The target is the bacterial toxin HicA: MGKKEKILEQARRNPQGLSFDDFESLLLLCRWELKRQRGSHRFWYSPNKYRISIQPMKDGKAKAYQVKQFLETYDRENG

The starting binder is an antibody Fv: VH: EVQLVESGGGLVKPGGSLKLSCTASGFTFSSYDMSWVRQTPEKRLEWVAFIDDEDGETYYPDTVKGRFTISRDNAENTLYLQMSSLKSEDTAIYYCARTKSIAQDYWGLGTTLTVSS VL: DIQMTQSPSSLSASLGGRVTITCKASQDIRFFLAWYQHKPGKGPRLLIHYASRLRPGIPSRFSGSGSGRDYSFSISNLEPEDVATYYCLQFRDGTSFGAGTKLELK

The predicted pose of the binder on its target:
Amino acid sequence: MGKKEKILEQARRNPQGLSFDDFESLLLLCRWELKRQRGSHRFWYSPNKYRISIQPMKDGKAKAYQVKQFLETYDRENG
Amino acid sequence: EVQLVESGGGLVKPGGSLKLSCTASGFTFSSYDMSWVRQTPEKRLEWVAFIDDEDGETYYPDTVKGRFTISRDNAENTLYLQMSSLKSEDTAIYYCARTKSIAQDYWGLGTTLTVSS
Amino acid sequence: DIQMTQSPSSLSASLGGRVTITCKASQDIRFFLAWYQHKPGKGPRLLIHYASRLRPGIPSRFSGSGSGRDYSFSISNLEPEDVATYYCLQFRDGTSFGAGTKLELK
């Protein structure tokens, strides 16, 4: 199982537990593109140009709803 | 092929003004963030201006803020840098650069500004 | 305000050899680092994006690696066209360039 598939499985199973660094690694592995940063927000674009805005929680975790937004967009683009 | 061609460099007195232009071709200009980056005589690279593609927001480092203005004309595929209150420290080669994922992925050949008495 | 410390400032190496250039960031920049090649009379050329991703059309003898604050750029099988100045750029928070490394061949 490759690194992308491992992190993707973690994101589906437990989005609350995914670290922000692992979330950004997943975006990069899925060929999403970081467009810009404004404050704590980082704007990523899917291959089909859907934008998500993400930011870390204080504990370094990803926000679960942002991981879910990613998963929904990813499944739609790859389904 | 992506091409960026700068023009408008020259010799200017301290306190003077100059406007640089950059003509873009080979890509959809309106879909990219754009930057000006300069190379000093000491060969250091310094970002000096940024303009986004969506709502035209501009950003500048403190060293040029209030003196430099980046603008774009998407209909003419042209990027501009209006410079005023020029100082000797502004002497540099100025590059127009296309920005992708915050980093500059294509650069022009540069145009030279010399600020000298 | 992330400072990049690039070393060495210059180096000399033989054709067919290997060189390594380093950049150290003042804080964690993760994989948000790029490497550029700059030749006189031309604009800089992006070689490597996201620390290790080789741009299309760039020969595989160029490579990048690193994490956290410490990043490396290597050229193997040196060729005459590799004579240039090389720069790193962090883009984790704003942008800032390293001071550059001038590569010469013996």

The site on HicA combines a helical patch (D21, E24, S25, L28), a loop residue (R31) and largely basic strands (E33 through R38, plus R42). Target residues have no prefix, while H: and L: mark the binder's heavy and light chains, each numbered sequentially. At the start, the acidic CDR-H2 loop faces K35, R36 and R38, CDR-H3 lies along E33 to R36, and the light chain covers the helical patch.

Every structure and outcome here comes from a model's prediction, and none is measured in a lab.

## Variant 1: L:30 and L:92

Changing R to H at position L:30 and R to Y at position L:92 is predicted to weaken binding greatly. In the baseline, the best design so far, L:R30 forms a salt bridge with D21 and the L:R92 backbone hydrogen-bonds to R42. Losing the charge pair may matter, but the variant cannot be placed reliably.

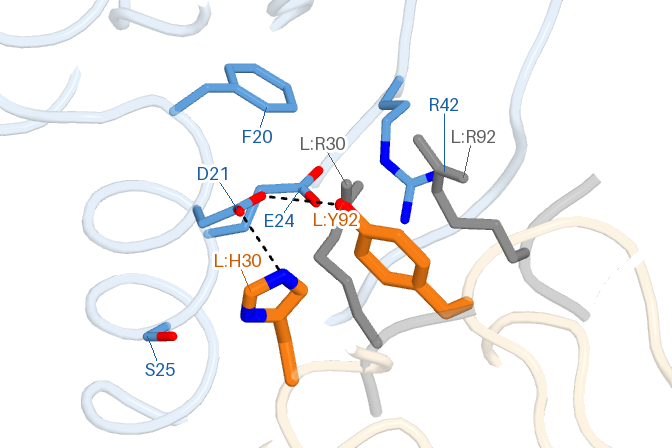
L:R30H and L:R92Y near D21 and R42, with old side chains gray, new ones orange and target residues blue. Each close-up shows one of several predicted models, with close polar atoms joined by dashes; the text follows the consensus of the predictions, so the two can differ.

## Variant 2: H:100 and L:92

With K to R at position H:100 and R to S at position L:92, predicted affinity holds about level, and the baseline stays. Arginine preserves the salt bridge to E33, and serine keeps the bond to R42, which uses the binder's backbone.

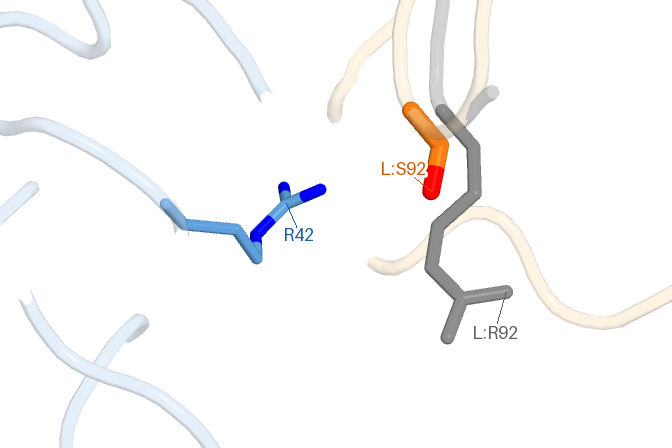
L:R92S beside R42.

## Variant 3: H:102 and L:31

The pairing of I to F at position H:102 and F to L at position L:31 is expected to hurt. H:I102 rests against L34, K35 and R36, while L:F31 only grazes S25. A rigid ring may fit the strand poorly, though the new geometry is uncertain.

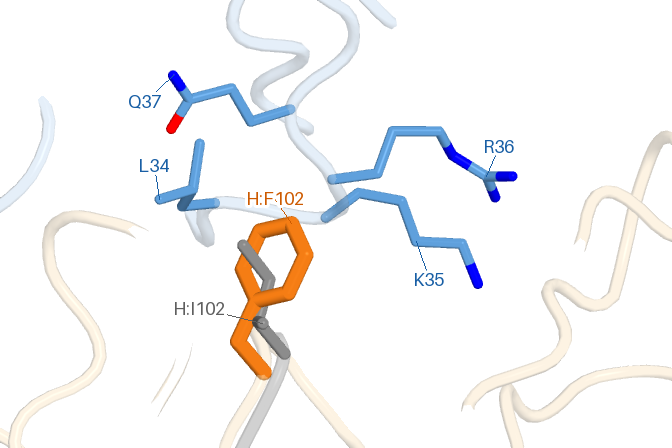
H:I102F with L34, K35 and R36.

## Variant 4: H:101 and L:50

The calculation strongly disfavors S to G at position H:101 with Y to F at position L:50. Both original residues hydrogen-bond to the L34 backbone, and both substitutions remove a hydroxyl. That is a plausible cost, with no dependable structure to confirm it.

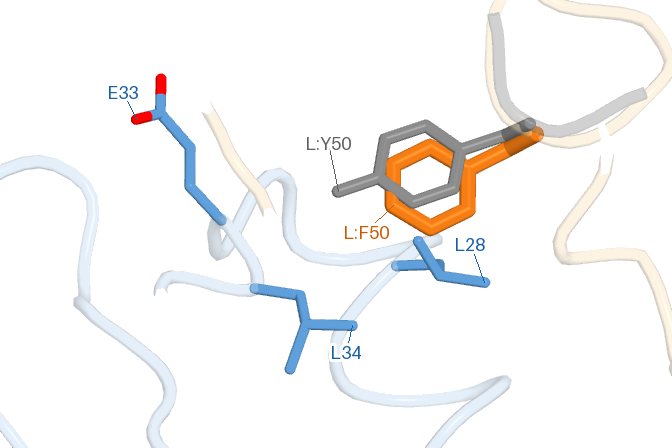
L:Y50F near L28, E33 and L34.

## Variant 5: H:101 and L:30

Predicted affinity falls sharply with S to W at position H:101 and R to Y at position L:30. The new contacts are unresolved. Tryptophan may crowd the spot where serine meets the L34 backbone, and tyrosine cannot replace the salt bridge to D21.

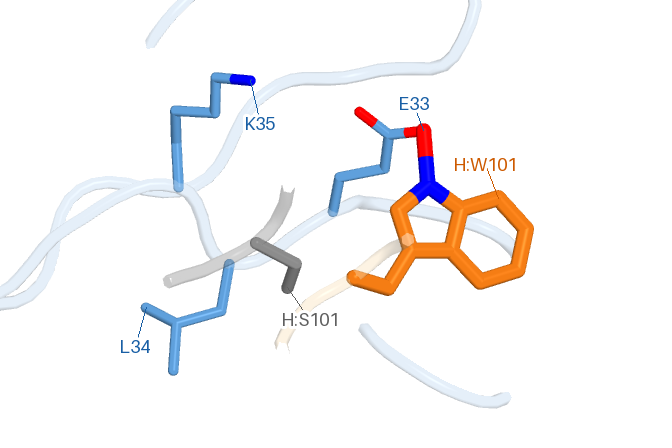
H:S101W beside E33, L34 and K35.

## Variant 6: H:52, H:100 and H:101

Together, D to F at position H:52, K to V at position H:100 and S to P at position H:101 are predicted to weaken binding. They remove charges that pair with R36, R38 and E33, along with the serine that bonds to L34. No trustworthy arrangement emerges, and the three effects cannot be separated.

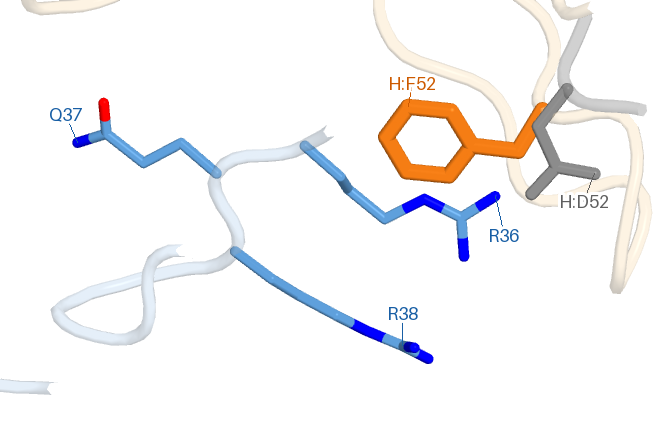
H:D52F near R36, Q37 and R38.

## Variant 7: H:50

A single substitution, F to R at position H:50, is predicted to strengthen binding and enters the baseline. Phenylalanine makes no lasting target contact, whereas arginine reaches the Q37 backbone with a hydrogen bond. L:D93 also gains a bond to Q37. Engaging this glutamine seems to outweigh losses elsewhere, including the H:E57 salt bridge to R38.

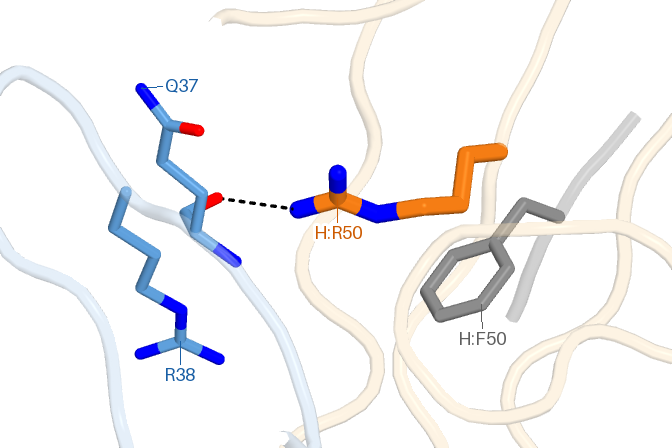
H:F50R with Q37 and R38.

## Variant 8: H:102

Changing I to R at position H:102 is disfavored by the calculation. Arginine lies against L34 and R36 as isoleucine does, and adds K35, but it finds no hydrogen bond, and H:S101 loses its bond to L34. An unpartnered positive charge among basic residues is probably costly.

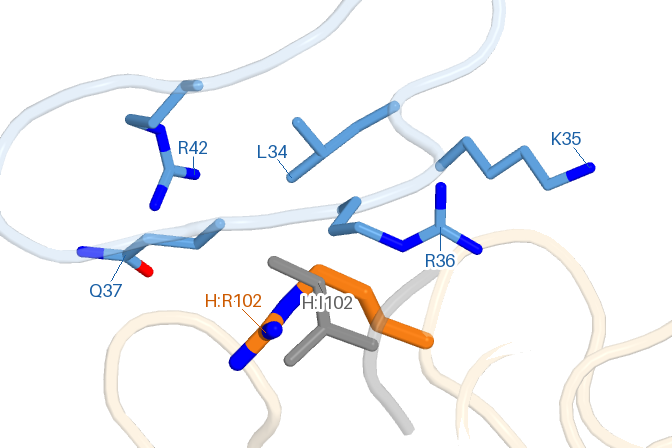
H:I102R along L34, K35 and R36.

## Variant 9: H:99 and H:102

Combining T to I at position H:99 with I to R at position H:102 is expected to help, and both carry forward. H:R102 keeps the L34 contact and this time hydrogen-bonds to Q37. The only difference from variant 8 is H:99, where neither side chain steadily touches HicA. Isoleucine may therefore work indirectly, shaping CDR-H3 so that the arginine finds a partner.

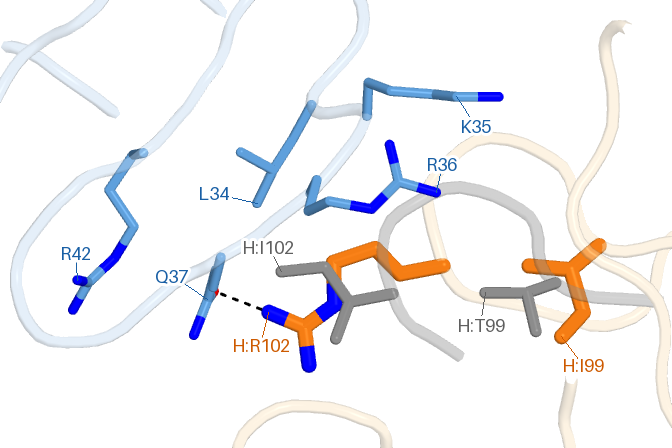
H:T99I and H:I102R, with L34, R36 and Q37.

## Variant 10: H:52 and L:50

With D to E at position H:52 and Y to D at position L:50, predicted affinity falls steeply. The direct contacts do not explain it, since H:E52 still pairs with R36 and R38, and L:D50 still meets L28. One possibility is that a carboxylate makes a poor neighbor for that leucine.

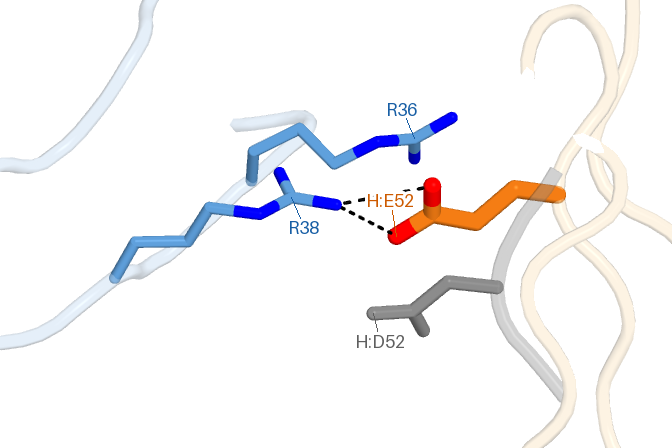
H:D52E with R36 and R38.

## Variant 11: H:33, H:103 and L:53

The calculation favors the combination of D to I at position H:33, A to T at position H:103 and R to E at position L:53, which becomes the baseline. At L:53, a positive charge close to R31 gives way to a salt bridge with it. H:33 trades its salt bridge to R36 for packing against K35, and H:103 still has no steady contact. The charge reversal is an appealing explanation, but it is not tested alone.

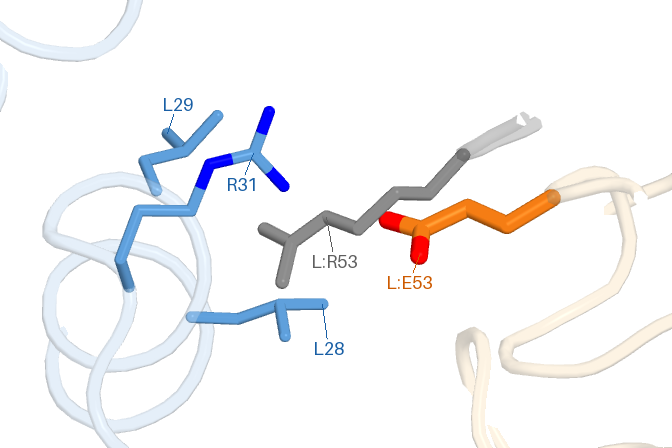
L:R53E near L28, L29 and R31.

## Variant 12: H:102 and L:50

Substituting R to L at position H:102 and Y to F at position L:50 is expected to hurt. Leucine still touches L34 and R36, and phenylalanine still covers L28. However, the bonds to Q37 from H:102, L:D93 and L:G94 disappear, suggesting that packing alone does not replace this polar network.

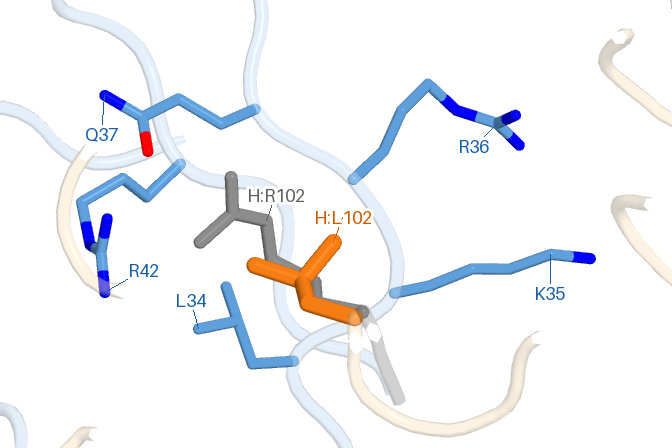
H:R102L beside L34, R36 and Q37.

## Variant 13: H:54 and L:51

Predicted affinity rises with E to D at position H:54 and A to L at position L:51, and the baseline adopts both. The shorter acid keeps R36, gives up K35 and Y45, and gains a salt bridge to R38. It may sit better between the two arginines, though L:L51 could contribute indirectly despite lacking a steady target contact.

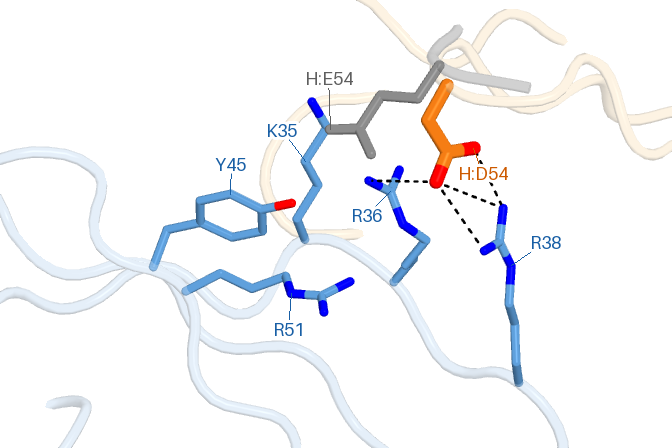
H:E54D among K35, R36, R38 and Y45.

## Variant 14: L:32 and L:93

Changing F to I at position L:32 and D to G at position L:93 is predicted to weaken binding severely. The baseline uses that ring against L34 and that acid to bond with Q37. Either loss could matter, but the model cannot settle on a placement.

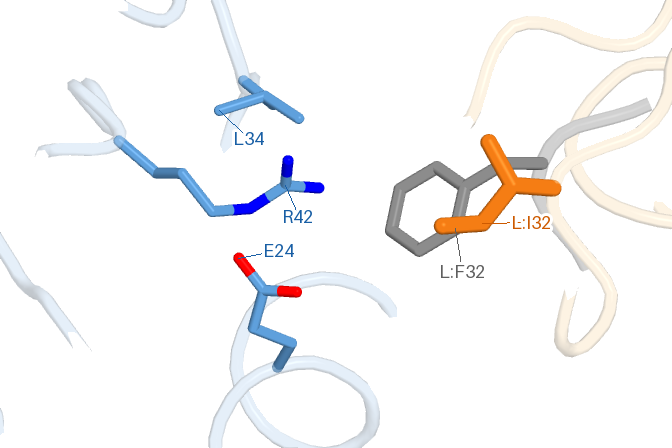
L:F32I near E24, L34 and R42.

## Variant 15: H:59 and L:30

The pair Y to H at position H:59 and R to T at position L:30 is disfavored by the calculation. H:59 loses only a glancing contact with R38. L:T30 still touches D21 but lacks arginine's salt bridge and its hydrogen bonds to the D21 backbone and S25, which seems the likelier cost.

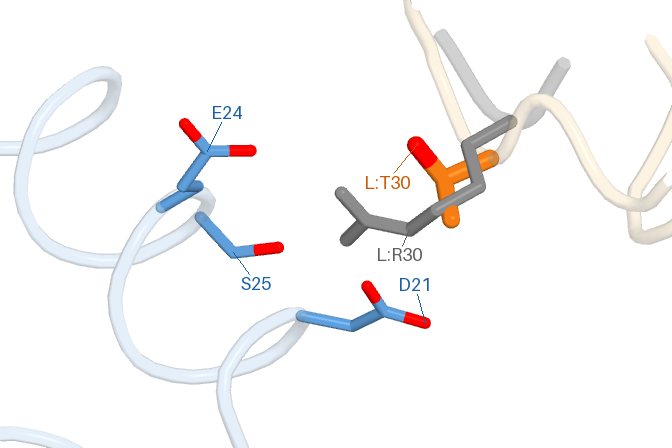
L:R30T with D21, E24 and S25.

## Variant 16: H:33 and H:102

Together, I to M at position H:33 and R to G at position H:102 are expected to hurt badly. Methionine keeps the K35 contact and adds R36. Glycine, however, hardly reaches L34, and Q37 loses its bonds to H:102 and L:D93, so the missing side chain is the main suspect.

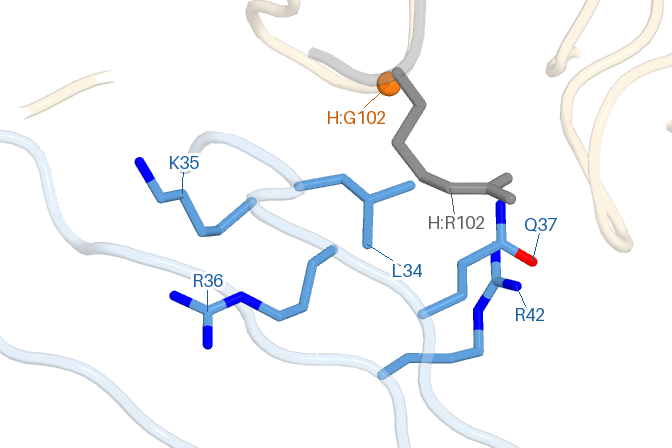
H:R102G near L34, R36 and Q37.

## Variant 17: H:54, H:101 and L:93

With D to T at position H:54, S to G at position H:101 and D to E at position L:93, predicted affinity falls a long way. The original residues engage R36 and R38, E33, and Q37, respectively. All those polar contacts may suffer, although the modelled complex is too uncertain to say.

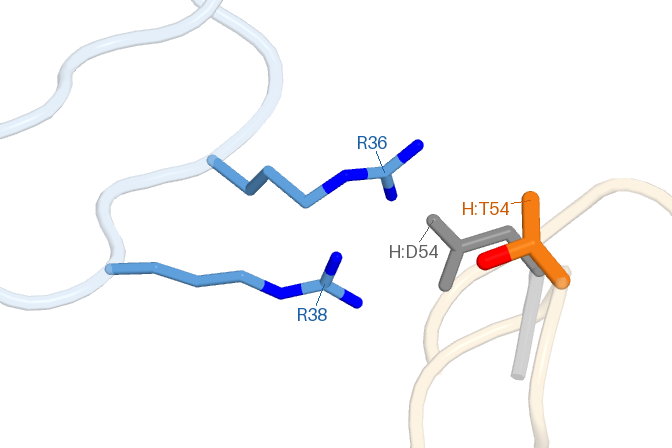
H:D54T near R36 and R38, with the variant laid onto the earlier design's pose.

## What HicA wants from a binder

Variant 13 is the best design overall, predicted to bind far more strongly than the start and modelled with a confident interface. It carries H:D33I, H:F50R, H:E54D, H:T99I, H:I102R, H:A103T, L:A51L and L:R53E.

Its sequence is: VH: EVQLVESGGGLVKPGGSLKLSCTASGFTFSSYIMSWVRQTPEKRLEWVARIDDDDGETYYPDTVKGRFTISRDNAENTLYLQMSSLKSEDTAIYYCARIKSRTQDYWGLGTTLTVSS VL: DIQMTQSPSSLSASLGGRVTITCKASQDIRFFLAWYQHKPGKGPRLLIHYLSELRPGIPSRFSGSGSGRDYSFSISNLEPEDVATYYCLQFRDGTSFGAGTKLELK

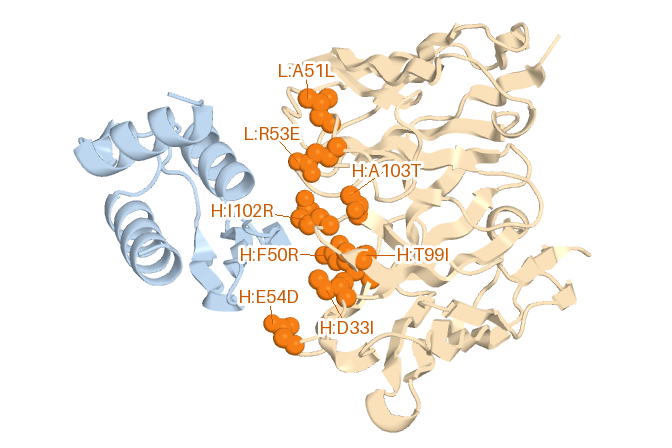
The final complex, with HicA pale blue, the binder pale orange and side chains that differ from the start as orange spheres.

The predictions favor short acids at H:52 through H:55 facing K35, R36 and R38, and positive charges at H:100 for E33 and L:30 for D21. Nonpolar packing complements these pairs, with H:I33 against K35, L:F31 and L:Y50 against L28, and L:F32 against L34. A small hydrogen-bonding serine appears to suit H:101, next to E33.

They also favor polar partners for Q37, supplied by L:D93 and H:R102, though that arginine is an improvement only when H:I99 accompanies it. H:R50 is favored on its own and L:E53 as part of a group, but their initial contacts with Q37 and R31 are not steady features of the final model.

The calculations argue against removing the charge at L:30, shrinking L:F32, putting an acid beside L28, or placing glycine or a bulky ring at H:101 or H:102. Each of these cautions comes from combined substitutions, so the share of any one position remains an inference.